Engineer: The target is trans-aconitate 2-methyltransferase from the Klebsiella/Raoultella group, possibly one domain of it.
Target sequence: MRHVAQELGHPESGRHPLPTAREYYDILTASGCEVDIWRTTYYHQLDSHQAIIDWLQSTGLRPYLQRLDDSQRDAFLSRYLVLLQEHYPLQCNEKVLLLFPRLFIVARRRAAG
Starting minibinder sequence: MSEEEEEDEDIEEFKEVVKRLRRLFKNSKNSEDSKMKIYMRVSEDGDLMIKVEIDDNPIPFIN

Backbone model:
């Protein structure tokens, strides 16, 4: 019935996982394409867990934070820091690594003859 | 059918493929830091080429 291809209106879930590379592959090959897929992951070095927050505030976290007043934002960021500390270990040099994944797909459909 | 009309049909089929890719992506989480870019070109041999780049950057504990 429902498969793990996180698509098309999960009725009760507020969020769906990102589509897998296999899902893109199936769409593209069904259209007659030859397909290459790869993923890169940059391990972005940051000085601390707080530095992760500082970096995110200027990028992907900004829209969420702009909706909060100052008190709400401070509380959110304090809790967020604790979660980061629990899930992102310090490396031996006391820095942290944030993963920055990208998916790349190249598809080619040959001209009809 | 002219060659121009055949190219238009190929482009329309191609647009439908792109719509399917975009729809699949949009039905997932639609965070502002997730982005899909699709680049298209025709090679010297007339082949249709598609490049898709997806910034799959999770916001920890949010996405």
């Amino acid at each position: 019935m429902r498969h793990v291809a996180q698509e098309l209106g999960h009725p009760e879930s507020g969020r769906h996982p990102l589509p897998t590379a296999r899902e893109y592959y199936d769409i593209l090959t069904a259209s007659g394409c030859e397909v290459d897929i790869w993923r890169t992951t940059y391990y972005h070095q940051l000085d601390s867990h707080q530095a992760i927050i500082d970096w995110l505030q200027s990028t992907g976290l900004r829209p969420y934070l702009q909706r909060l007043d100052d008190s709400q934002r401070d509380a959110f960021l304090s809790r967020y820091l604790v979660l980061l500390q629990e899930h992102y270990p310090l490396q031996c040099n006391e820095k942290v690594l944030l993963l920055f994944p990208r998916l790349f797909i190249v598809a080619r459909r040959r001209a009809a003859g | 059918m002219s060659e121009e009309e055949e190219e238009d049909e190929d482009i329309e089929e191609f647009k439908e493929v792109v719509k399917r890719l975009r729809r699949l992506f949009k039905n997932s989480k639609n965070s502002e830091d997730s982005k899909m870019k699709i680049y298209m070109r025709v090679s010297e041999d007339g082949d249709l080429m598609i490049k898709v780049e997806i910034d799959d950057n999770p916001i920890p504990f949010i996405n």
Structures and outcomes here are all computed, not measured, so every binding effect is a prediction and could be wrong.

Engineer: The first design carries R20Y/L24Y/D45W/I62T. On the binder's helix, Arg20 lies against target Ile27, and Leu24 touches target Pro19, Glu23, Tyr24 and Ile27. Asp45, in a loop, only grazes target Arg108 and Ala111. Near the C-terminus, Ile62 sits among target Tyr64, Phe76 and Tyr80, with its backbone hydrogen-bonded to target Arg15. What happens?

Analyst: Computed binding goes down sharply, so the start remains the running best. Tyr20 keeps target Ile27. Tyr24 gains a hydrogen bond to target Glu23 but loses target Tyr24, and Trp45 adds almost nothing. Thr62 keeps only faint contact with target Leu61 and Tyr80. One likely contributor is that threonine, smaller and more polar than isoleucine, fills a greasy site poorly, though the four edits can't be separated.

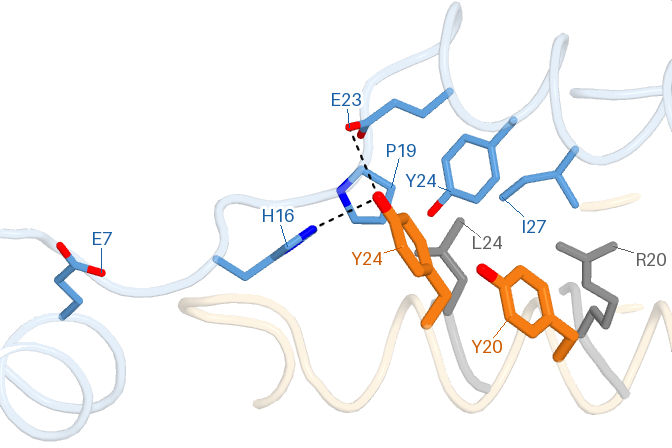
Close-up of L24Y and R20Y, with the old side chains gray, the new ones orange and target residues Glu7, His16, Pro19, Glu23, Tyr24 and Ile27 blue. Throughout, dashed lines are the polar contacts of just the one model drawn; the discussion ignores those that don't recur across predictions.

Engineer: Next is V17T/F25Y/S28F/I50R. Three are helix positions: Val17 lightly touches target Leu28 and Ser31, Phe25 brushes target Leu18, Pro19 and Tyr24, and Ser28 sits on target Leu18 and Pro19. Ile50, in the second strand, shares a backbone-to-backbone hydrogen bond with target Ala107.

Analyst: The design is predicted to be strongly deleterious, and none of it is kept. The model no longer places the binder reliably, so there are no new contacts worth reading. A charged arginine replacing greasy Ile50 may contribute, but nothing here isolates it.

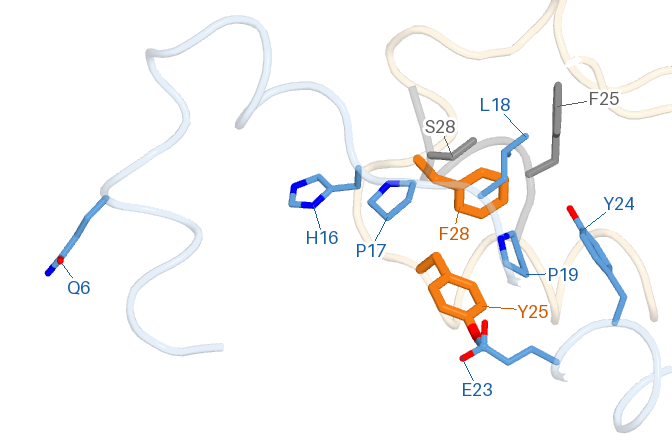
Close-up of S28F and F25Y on the binder, with target residues Gln6, His16, Pro17, Leu18, Pro19, Glu23 and Tyr24 drawn.

Engineer: Then V17S/D47E/P60I. Val17 is the lightly touching helix residue. Asp47, on the second strand, forms a salt bridge with target Arg108, touches target Arg110 and hydrogen-bonds to the backbone of target Ala111. Pro60, in the C-terminal loop, touches target Tyr88 and makes a backbone hydrogen bond to target Tyr80. Does the shorter or longer side chain matter?

Analyst: It underperforms by a wide margin in silico, so the start stays. Ser17 gains a hydrogen bond to target Ser31. Glu47 still touches target Arg108, but without the salt bridge or the bond to Ala111, and Ile60 keeps only a trace of target Tyr80. Glutamate has aspartate's charge on a longer chain, so length may matter at 47. Binder Glu13 also loses its salt bridge with target Arg109, which blurs the cause.

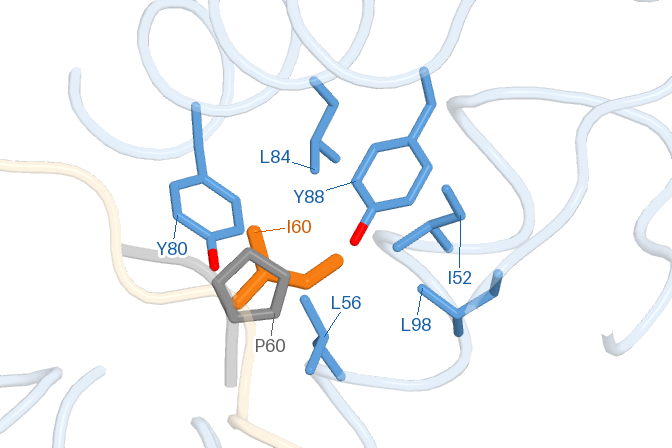
Close-up of P60I on the binder, with target residues Ile52, Leu56, Tyr80, Leu84, Tyr88 and Leu98 drawn.

Engineer: E13T/R20N/I50Y takes on that salt bridge directly, since helix residue Glu13 pairs with target Arg109. Arg20 rests on target Ile27, and Ile50 has its backbone bond to target Ala107.

Analyst: This one is predicted to be neutral, and the start is retained. Thr13 hardly reaches target Arg109, while Asn20 keeps target Ile27. Tyr50 keeps the backbone bond and adds side-chain contact with target Cys33 and Ala107. The larger aromatic surface at 50 may offset the lost charge pair.

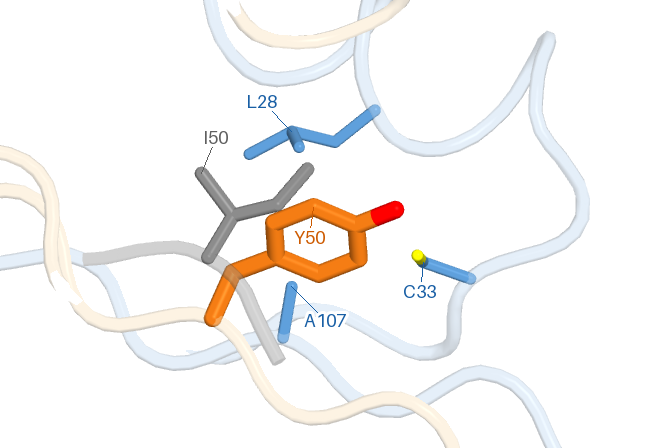
Close-up of I50Y on the binder, with target residues Leu28, Cys33 and Ala107 drawn.

Engineer: What about E13Y/I50Q/D56F? Glu13 and Ile50 have the contacts just described. Asp56, in the loop after the second strand, touches target Leu18 and Pro101, forms a salt bridge with target Arg39 and shares a backbone-to-backbone hydrogen bond with target Pro101.

Analyst: Computed binding falls steeply, and the edits are dropped. Yet Tyr13 touches target Ser31 and Arg109 and hydrogen-bonds to the backbone of Ser31. Gln50 keeps its backbone bond. Phe56 gives up the salt bridge but gathers target Pro17, Leu18, Pro101 and Leu103. Binder Asn57 does lose target Phe100, but the contacts don't explain so large a drop.

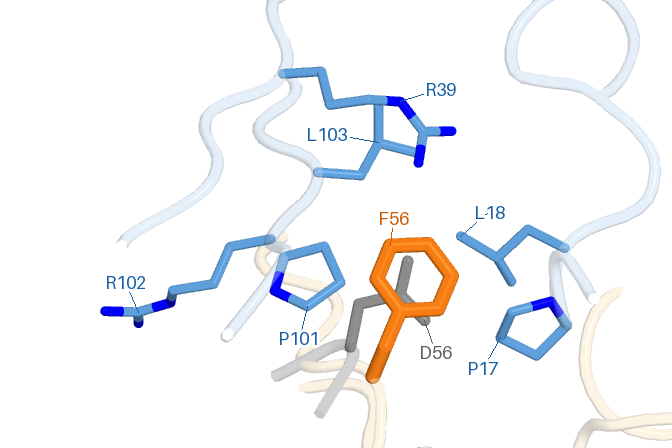
Close-up of D56F on the binder, with target residues Pro17, Leu18, Arg39, Pro101, Arg102 and Leu103 drawn.

Engineer: D55K/N57A/P60I comes next. Asp55, at the end of the second strand, forms a salt bridge with target Arg102. Asn57 lies against target Phe100, and Pro60 has its contacts with target Tyr80 and Tyr88.

Analyst: It is predicted to impair binding, so the start holds. Lys55 now sits close to target Arg102, and Ala57 only skims target Leu18 and Pro101. Ile60 touches target Leu56 and Tyr88, with its backbone bond moved to Tyr88. Two positive charges facing each other at 55 are a plausible cost, though the other edits may share it.

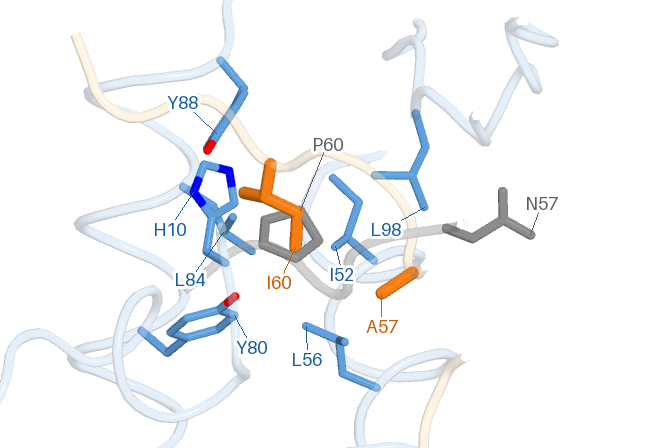
Close-up of P60I and N57A, with the old binder laid onto the new pose and target residues His10, Ile52, Leu56, Tyr80, Leu84, Tyr88 and Leu98 drawn.

Engineer: Consider N27F/E53L/I54V/I62S. Asn27, late in the helix, just grazes target His16. On the second strand, Glu53 touches target Phe104, while Ile54 touches target Tyr24 and Leu103 and pairs backbone-to-backbone with Leu103. Ile62 is the residue among target Tyr64, Phe76 and Tyr80.

Analyst: The design underperforms the running best in silico, and the binder shifts on the target. Phe27 gains nothing over asparagine. Leu53 touches target Arg102 as well as Phe104. Val54 keeps its backbone bond but loses the side-chain contacts, and Ser62 has no steady contact at all. Serine is probably too small and polar for that greasy site, but the combination hides its share.

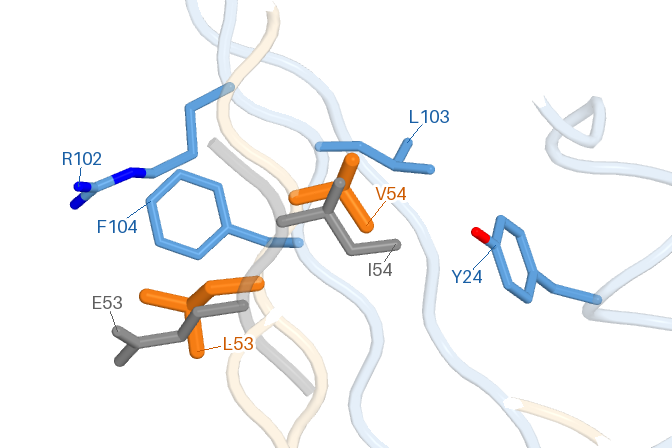
Close-up of I54V and E53L on the binder, with target residues Tyr24, Arg102, Leu103 and Phe104 drawn.

Engineer: N27Y/D33T/G46L changes residues at the edge. Asn27 and Gly46 only graze target His16 and Ala111 respectively, and loop residue Asp33 has no steady contact.

Analyst: Computed binding goes down, and the start is still the one to beat. Tyr27 finds no steady partner, Thr33 reaches target Gly60, and Leu46 does no more than glycine did. Elsewhere, binder Ser34 picks up target Leu18 and Ile59 picks up target Leu61. The contacts don't account for the loss.

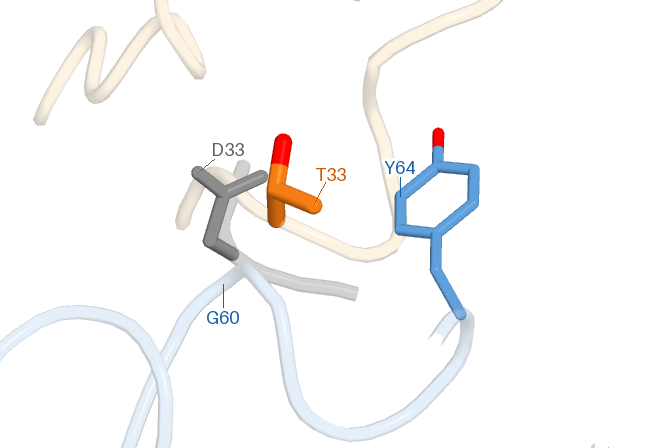
Close-up of D33T on the binder, with target residues Gly60 and Tyr64 drawn.

Engineer: And E13M/K51R/E53D/N57R? Glu13 pairs with target Arg109, Lys51 on the second strand grazes target Ile105 and Val106, Glu53 touches target Phe104, and Asn57 touches target Phe100.

Analyst: No real change is predicted, so the start is kept. Met13 touches target Ser31 and Arg109, Arg51 remains marginal, Asp53 keeps target Phe104, and Arg57 meets Phe100 only lightly. The salt bridge between binder Asp55 and target Arg102 disappears, while binder Ile59 gains target Leu61. Small gains and losses may simply cancel.

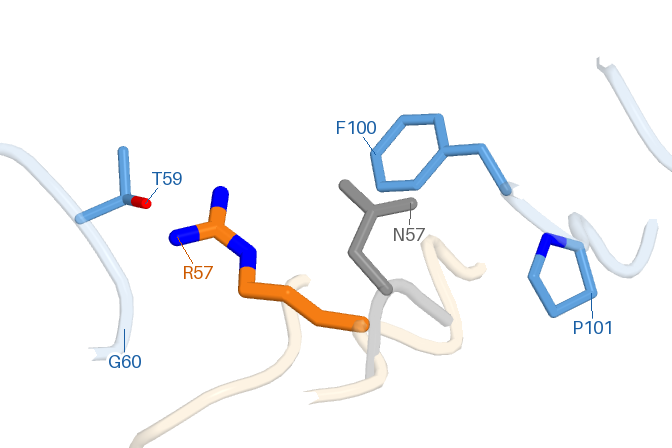
Close-up of N57R on the binder, with target residues Thr59, Gly60, Phe100 and Pro101 drawn.

Engineer: M36S/D56F/N63Q returns to 56. Met36, on the first strand, touches target Tyr24. Asp56 has its salt bridge with target Arg39 and its contacts with Leu18 and Pro101. Asn63, the last residue, touches and hydrogen-bonds to target Arg15.

Analyst: Again the prediction is neutral, and nothing is carried forward. Ser36 and Gln63 have no steady contacts. Phe56 touches target Leu18, Arg39, Pro101, Arg102 and Leu103 and keeps the backbone bond. Binder Asp10 also gains a salt bridge with target Arg109. The broad aromatic contact at 56 may make up for what is lost elsewhere.

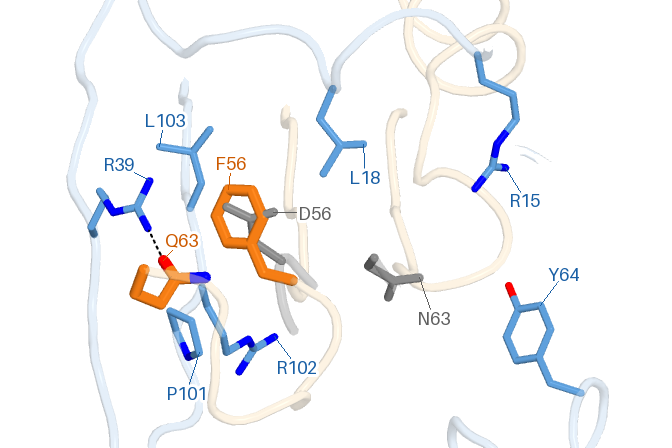
Close-up of D56F and N63Q on the binder, with target residues Arg15, Leu18, Arg39, Tyr64, Pro101, Arg102 and Leu103 drawn.

Engineer: Now E32L/L48V/N57P/I59L. Glu32, in the loop after the helix, has no steady contact. Leu48, on the second strand, shares a backbone-to-backbone hydrogen bond with target Arg109. Asn57 touches target Phe100, and Ile59 touches target Gly60.

Analyst: This design outperforms the start in silico and becomes the running best, so all four edits are carried forward. Leu32 reaches target Pro63, Val48 keeps its backbone bond, Pro57 keeps target Phe100, and Leu59 touches Leu61 as well as Gly60. Two salt bridges vanish, from binder Asp47 to target Arg108 and from Asp56 to Arg39, but Asp10 gains one with Arg109. Added greasy contact from the two leucines is a likely help, though no single edit can claim the gain.

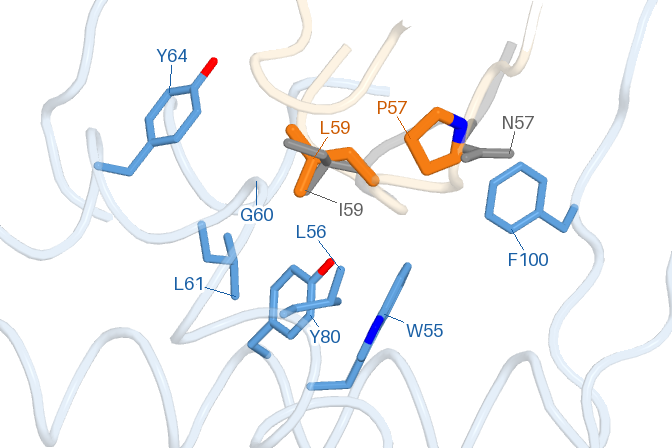
Close-up of I59L and N57P on the binder, with target residues Trp55, Leu56, Gly60, Leu61, Tyr64, Tyr80 and Phe100 drawn.

Engineer: On that new background comes N30W/P60N/N63E. Loop residue Asn30 touches target Arg15 and makes a backbone hydrogen bond to it. Pro60 now touches target Leu84 and Tyr88, with its backbone bond to Tyr80. Asn63 grazes target Arg2 and Arg15.

Analyst: It is predicted to be deleterious, so the running best stands. Trp30 actually gains, touching target Arg15, His16, Pro17 and Leu18 and hydrogen-bonding to the backbone of His16. Asn60 and Glu63, however, lose steady contact. Polar asparagine may suit the greasy surroundings of 60 less well than proline, and the tryptophan evidently doesn't compensate.

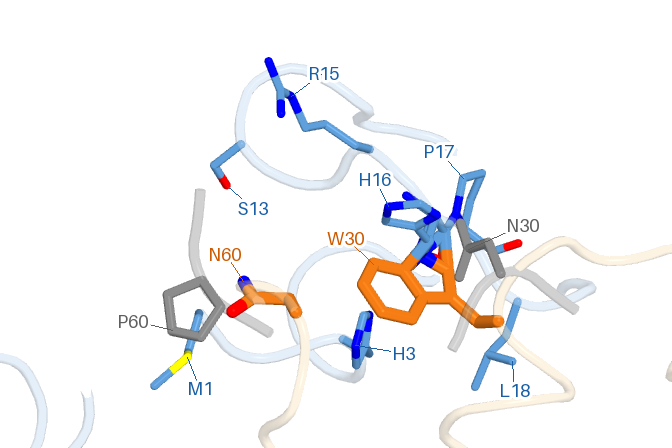
Close-up of N30W and P60N, with the old binder laid onto the new pose and target residues Met1, His3, Ser13, Arg15, His16, Pro17 and Leu18 drawn.

Engineer: L24R/S28A/S34T/I50M goes back to the helix. Leu24 touches target Pro19, Glu23, Tyr24 and Ile27, and Ser28 touches target Leu18 and Pro19. Ser34, in the loop, has no steady contact, and Ile50 has its backbone bond to target Ala107.

Analyst: Computed binding drops a long way, and the edits are discarded. Arg24 forms a salt bridge with target Glu23 and keeps Ile27, but loses Pro19 and Tyr24. Ala28 and Thr34 both touch target Leu18, and Met50 adds target Leu28 while keeping its backbone bond. The new charge pair may not repay the greasy contact lost at 24, although binder Asp10 also loses its salt bridge with target Arg109.

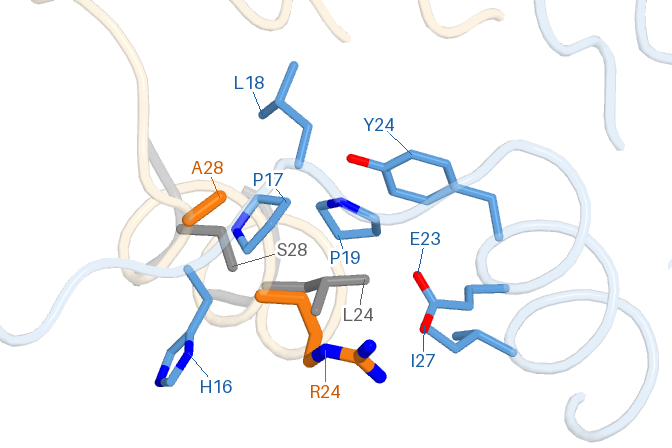
Close-up of L24R and S28A on the binder, with target residues His16, Pro17, Leu18, Pro19, Glu23, Tyr24 and Ile27 drawn.

Engineer: How does V17E/I50Y/I54Y/D55F fare? Val17 lightly touches target Ile27, Leu28 and Ser31. Ile50 and Ile54 pair through their backbones with target Ala107 and Leu103, and Ile54 also touches target Tyr24. Asp55 touches target Phe100 and holds a salt bridge with target Arg102.

Analyst: It is predicted to impair binding severely, and the running best is unchanged. The binder can't be placed with confidence, so its new contacts can't be interpreted. Losing the negative charge opposite target Arg102 may be one cost among several.

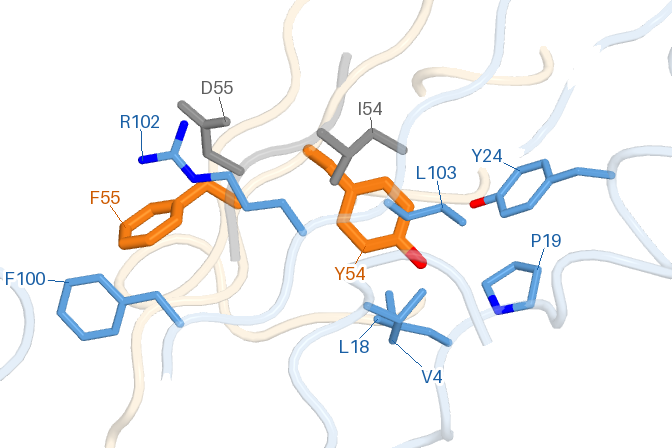
Close-up of I54Y and D55F on the binder, with target residues Val4, Leu18, Pro19, Tyr24, Phe100, Arg102 and Leu103 drawn.

Engineer: F14L/M49F/P58E is next. Helix residue Phe14 touches target Ser31, Cys33 and Arg109. Met49, on the second strand, touches target Arg108. Pro58, in the loop, touches target Trp55, Leu98 and Phe100.

Analyst: Computed binding goes up, so these three edits join the earlier four in a new running best. Leu14 keeps only target Arg109, and Phe49 still touches Arg108. Glu58 hydrogen-bonds to target His87, touches His87 and Leu99, and makes backbone hydrogen bonds to Tyr88 and Leu99. Binder Asp47 regains its salt bridge with target Arg108. The polar partner for His87 is a plausible benefit, but the edits were not tested apart.

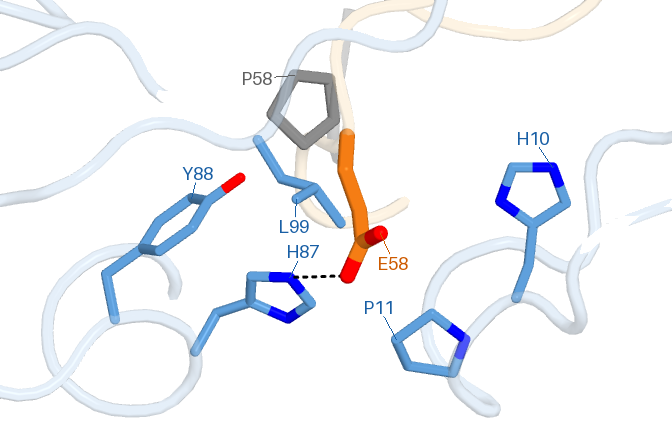
Close-up of P58E, with the old binder laid onto the new pose and target residues His10, Pro11, His87, Tyr88 and Leu99 drawn.

Engineer: Against that comes D10E/L14Q/D47L/P60S. Asp10, early in the helix, pairs with target Arg109, which Leu14 also touches. Asp47 has its salt bridge with target Arg108, contact with Arg110 and bond to the backbone of Ala111. Pro60 touches target Tyr80, Leu83, Leu84 and His87, with a backbone bond to Tyr80.

Analyst: The design underperforms, and the running best is kept. Glu10 holds the salt bridge and reaches target Ala111 and Ala112, while Gln14 hydrogen-bonds to target Ser31. Leu47 touches only target Arg109, and Ser60 has no steady contact. Uncharged leucine can't replace the salt bridge to Arg108, a likely part of the loss.

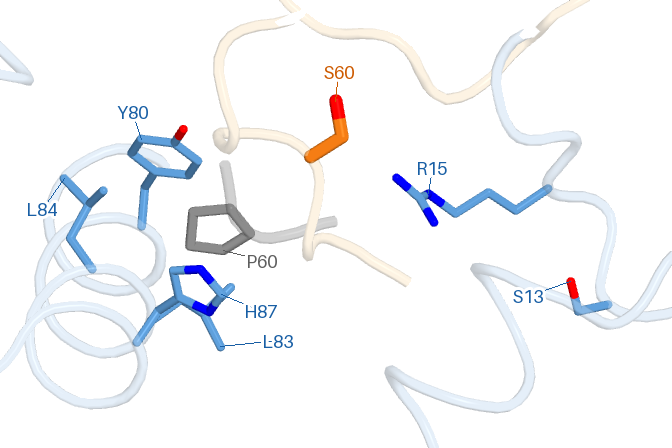
Close-up of P60S on the binder, with target residues Ser13, Arg15, Tyr80, Leu83, Leu84 and His87 drawn.

Engineer: D10E/L21Y/K51M/V52F tries 10 again. Asp10 pairs with target Arg109. Helix residue Leu21 touches target Tyr24, Ile27 and Leu28. Lys51 grazes target Ile105 and Val106, and Val52 touches Ile105 and bonds to it backbone-to-backbone.

Analyst: Computed binding goes down markedly, and the edits are not kept. Glu10 now only skims target Ala111 and Ala112. Tyr21 swaps target Ile27 for Ile105, Met51 touches Val106, and Phe52 adds Leu28 while keeping its backbone bond. Binder Asp33 and Met36 lose contacts too. The two bulkier aromatics may crowd this greasy patch, but that is only a guess.

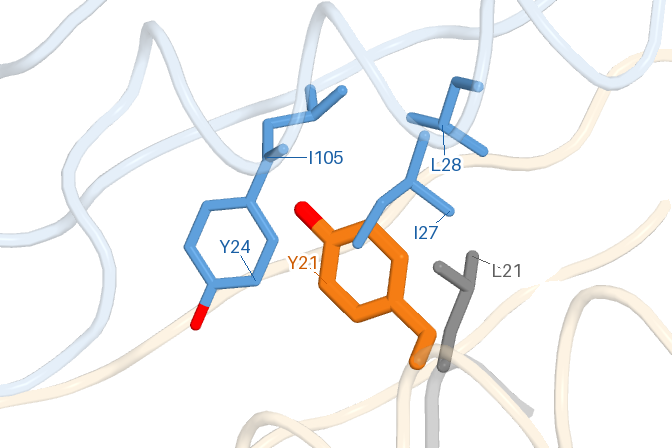
Close-up of L21Y on the binder, with target residues Tyr24, Ile27, Leu28 and Ile105 drawn.

Engineer: And E13K/L24Y/F25P/K51E? Glu13 pairs with target Arg109, Leu24 touches target Pro19 and Tyr24, Phe25 touches target Leu18, and Lys51 grazes target Ile105 and Val106.

Analyst: It is predicted to be strongly deleterious, leaving the running best in place. Lys13 has no steady contact, Tyr24 keeps only target Pro19, Pro25 still touches Leu18, and Glu51 touches Val106. Proline tends to disrupt a helix, so F25P is a likely contributor, though not an isolated one.

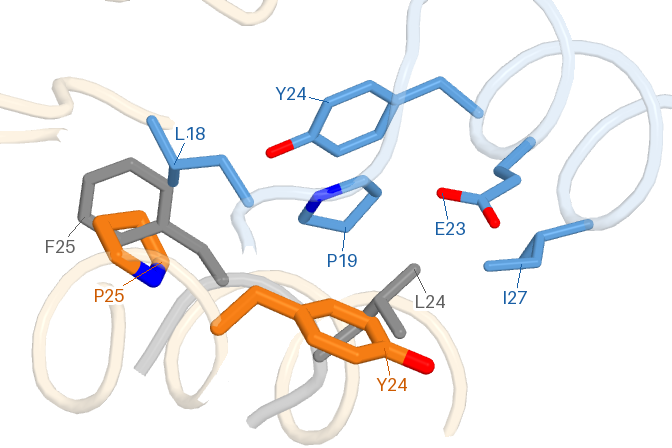
Close-up of L24Y and F25P on the binder, with target residues Leu18, Pro19, Glu23, Tyr24 and Ile27 drawn.

Engineer: Which design finishes as the overall best?

Analyst: The one carrying E32L/L48V/N57P/I59L and F14L/M49F/P58E, which is predicted to bind better than the start.
Final binder sequence: MSEEEEEDEDIEELKEVVKRLRRLFKNSKNSLDSKMKIYMRVSEDGDVFIKVEIDDPELPFIN

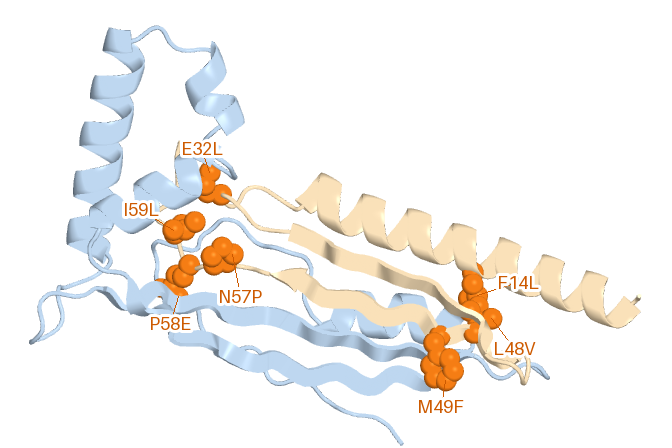
The whole final complex, with the target pale blue, the binder pale orange and the side chains that differ from the start shown as orange spheres.

Engineer: What does this target want from a binder?

Analyst: The predictions favor a greasy helix face, with Leu21 and Leu24 against target Tyr24, Ile27 and Leu28. Tyrosine at either position, or arginine at 24, appeared only in designs that fell sharply, always alongside other edits.

The second strand pairs with the target's strand through the backbones of 48, 50, 52 and 54. Tyr50 was neutral in one design and part of a steep loss in another, so its side chain is no settled matter. Around the strand, acids suit the target's arginines: Asp47 for Arg108 and Asp55 for Arg102. Lysine at 55 is best avoided, as it puts like charges together. Glu13 looks less essential, since threonine and methionine appeared in neutral designs.

In the C-terminal loop, the predictions favor Pro60 and a large greasy residue at 62, near target Phe76 and Tyr80. Every replacement tried at either position came in a losing design, including small polar ones at both. Pro57, Glu58 and Leu59 belong to the designs that gained, with Glu58 meeting target His87. Position 56 is more forgiving, as phenylalanine was neutral once and part of a large loss once.

More contact alone is not enough: Trp30 gained plenty in a design that still lost. Because the edits came in groups, these remain preferences to test, not rules.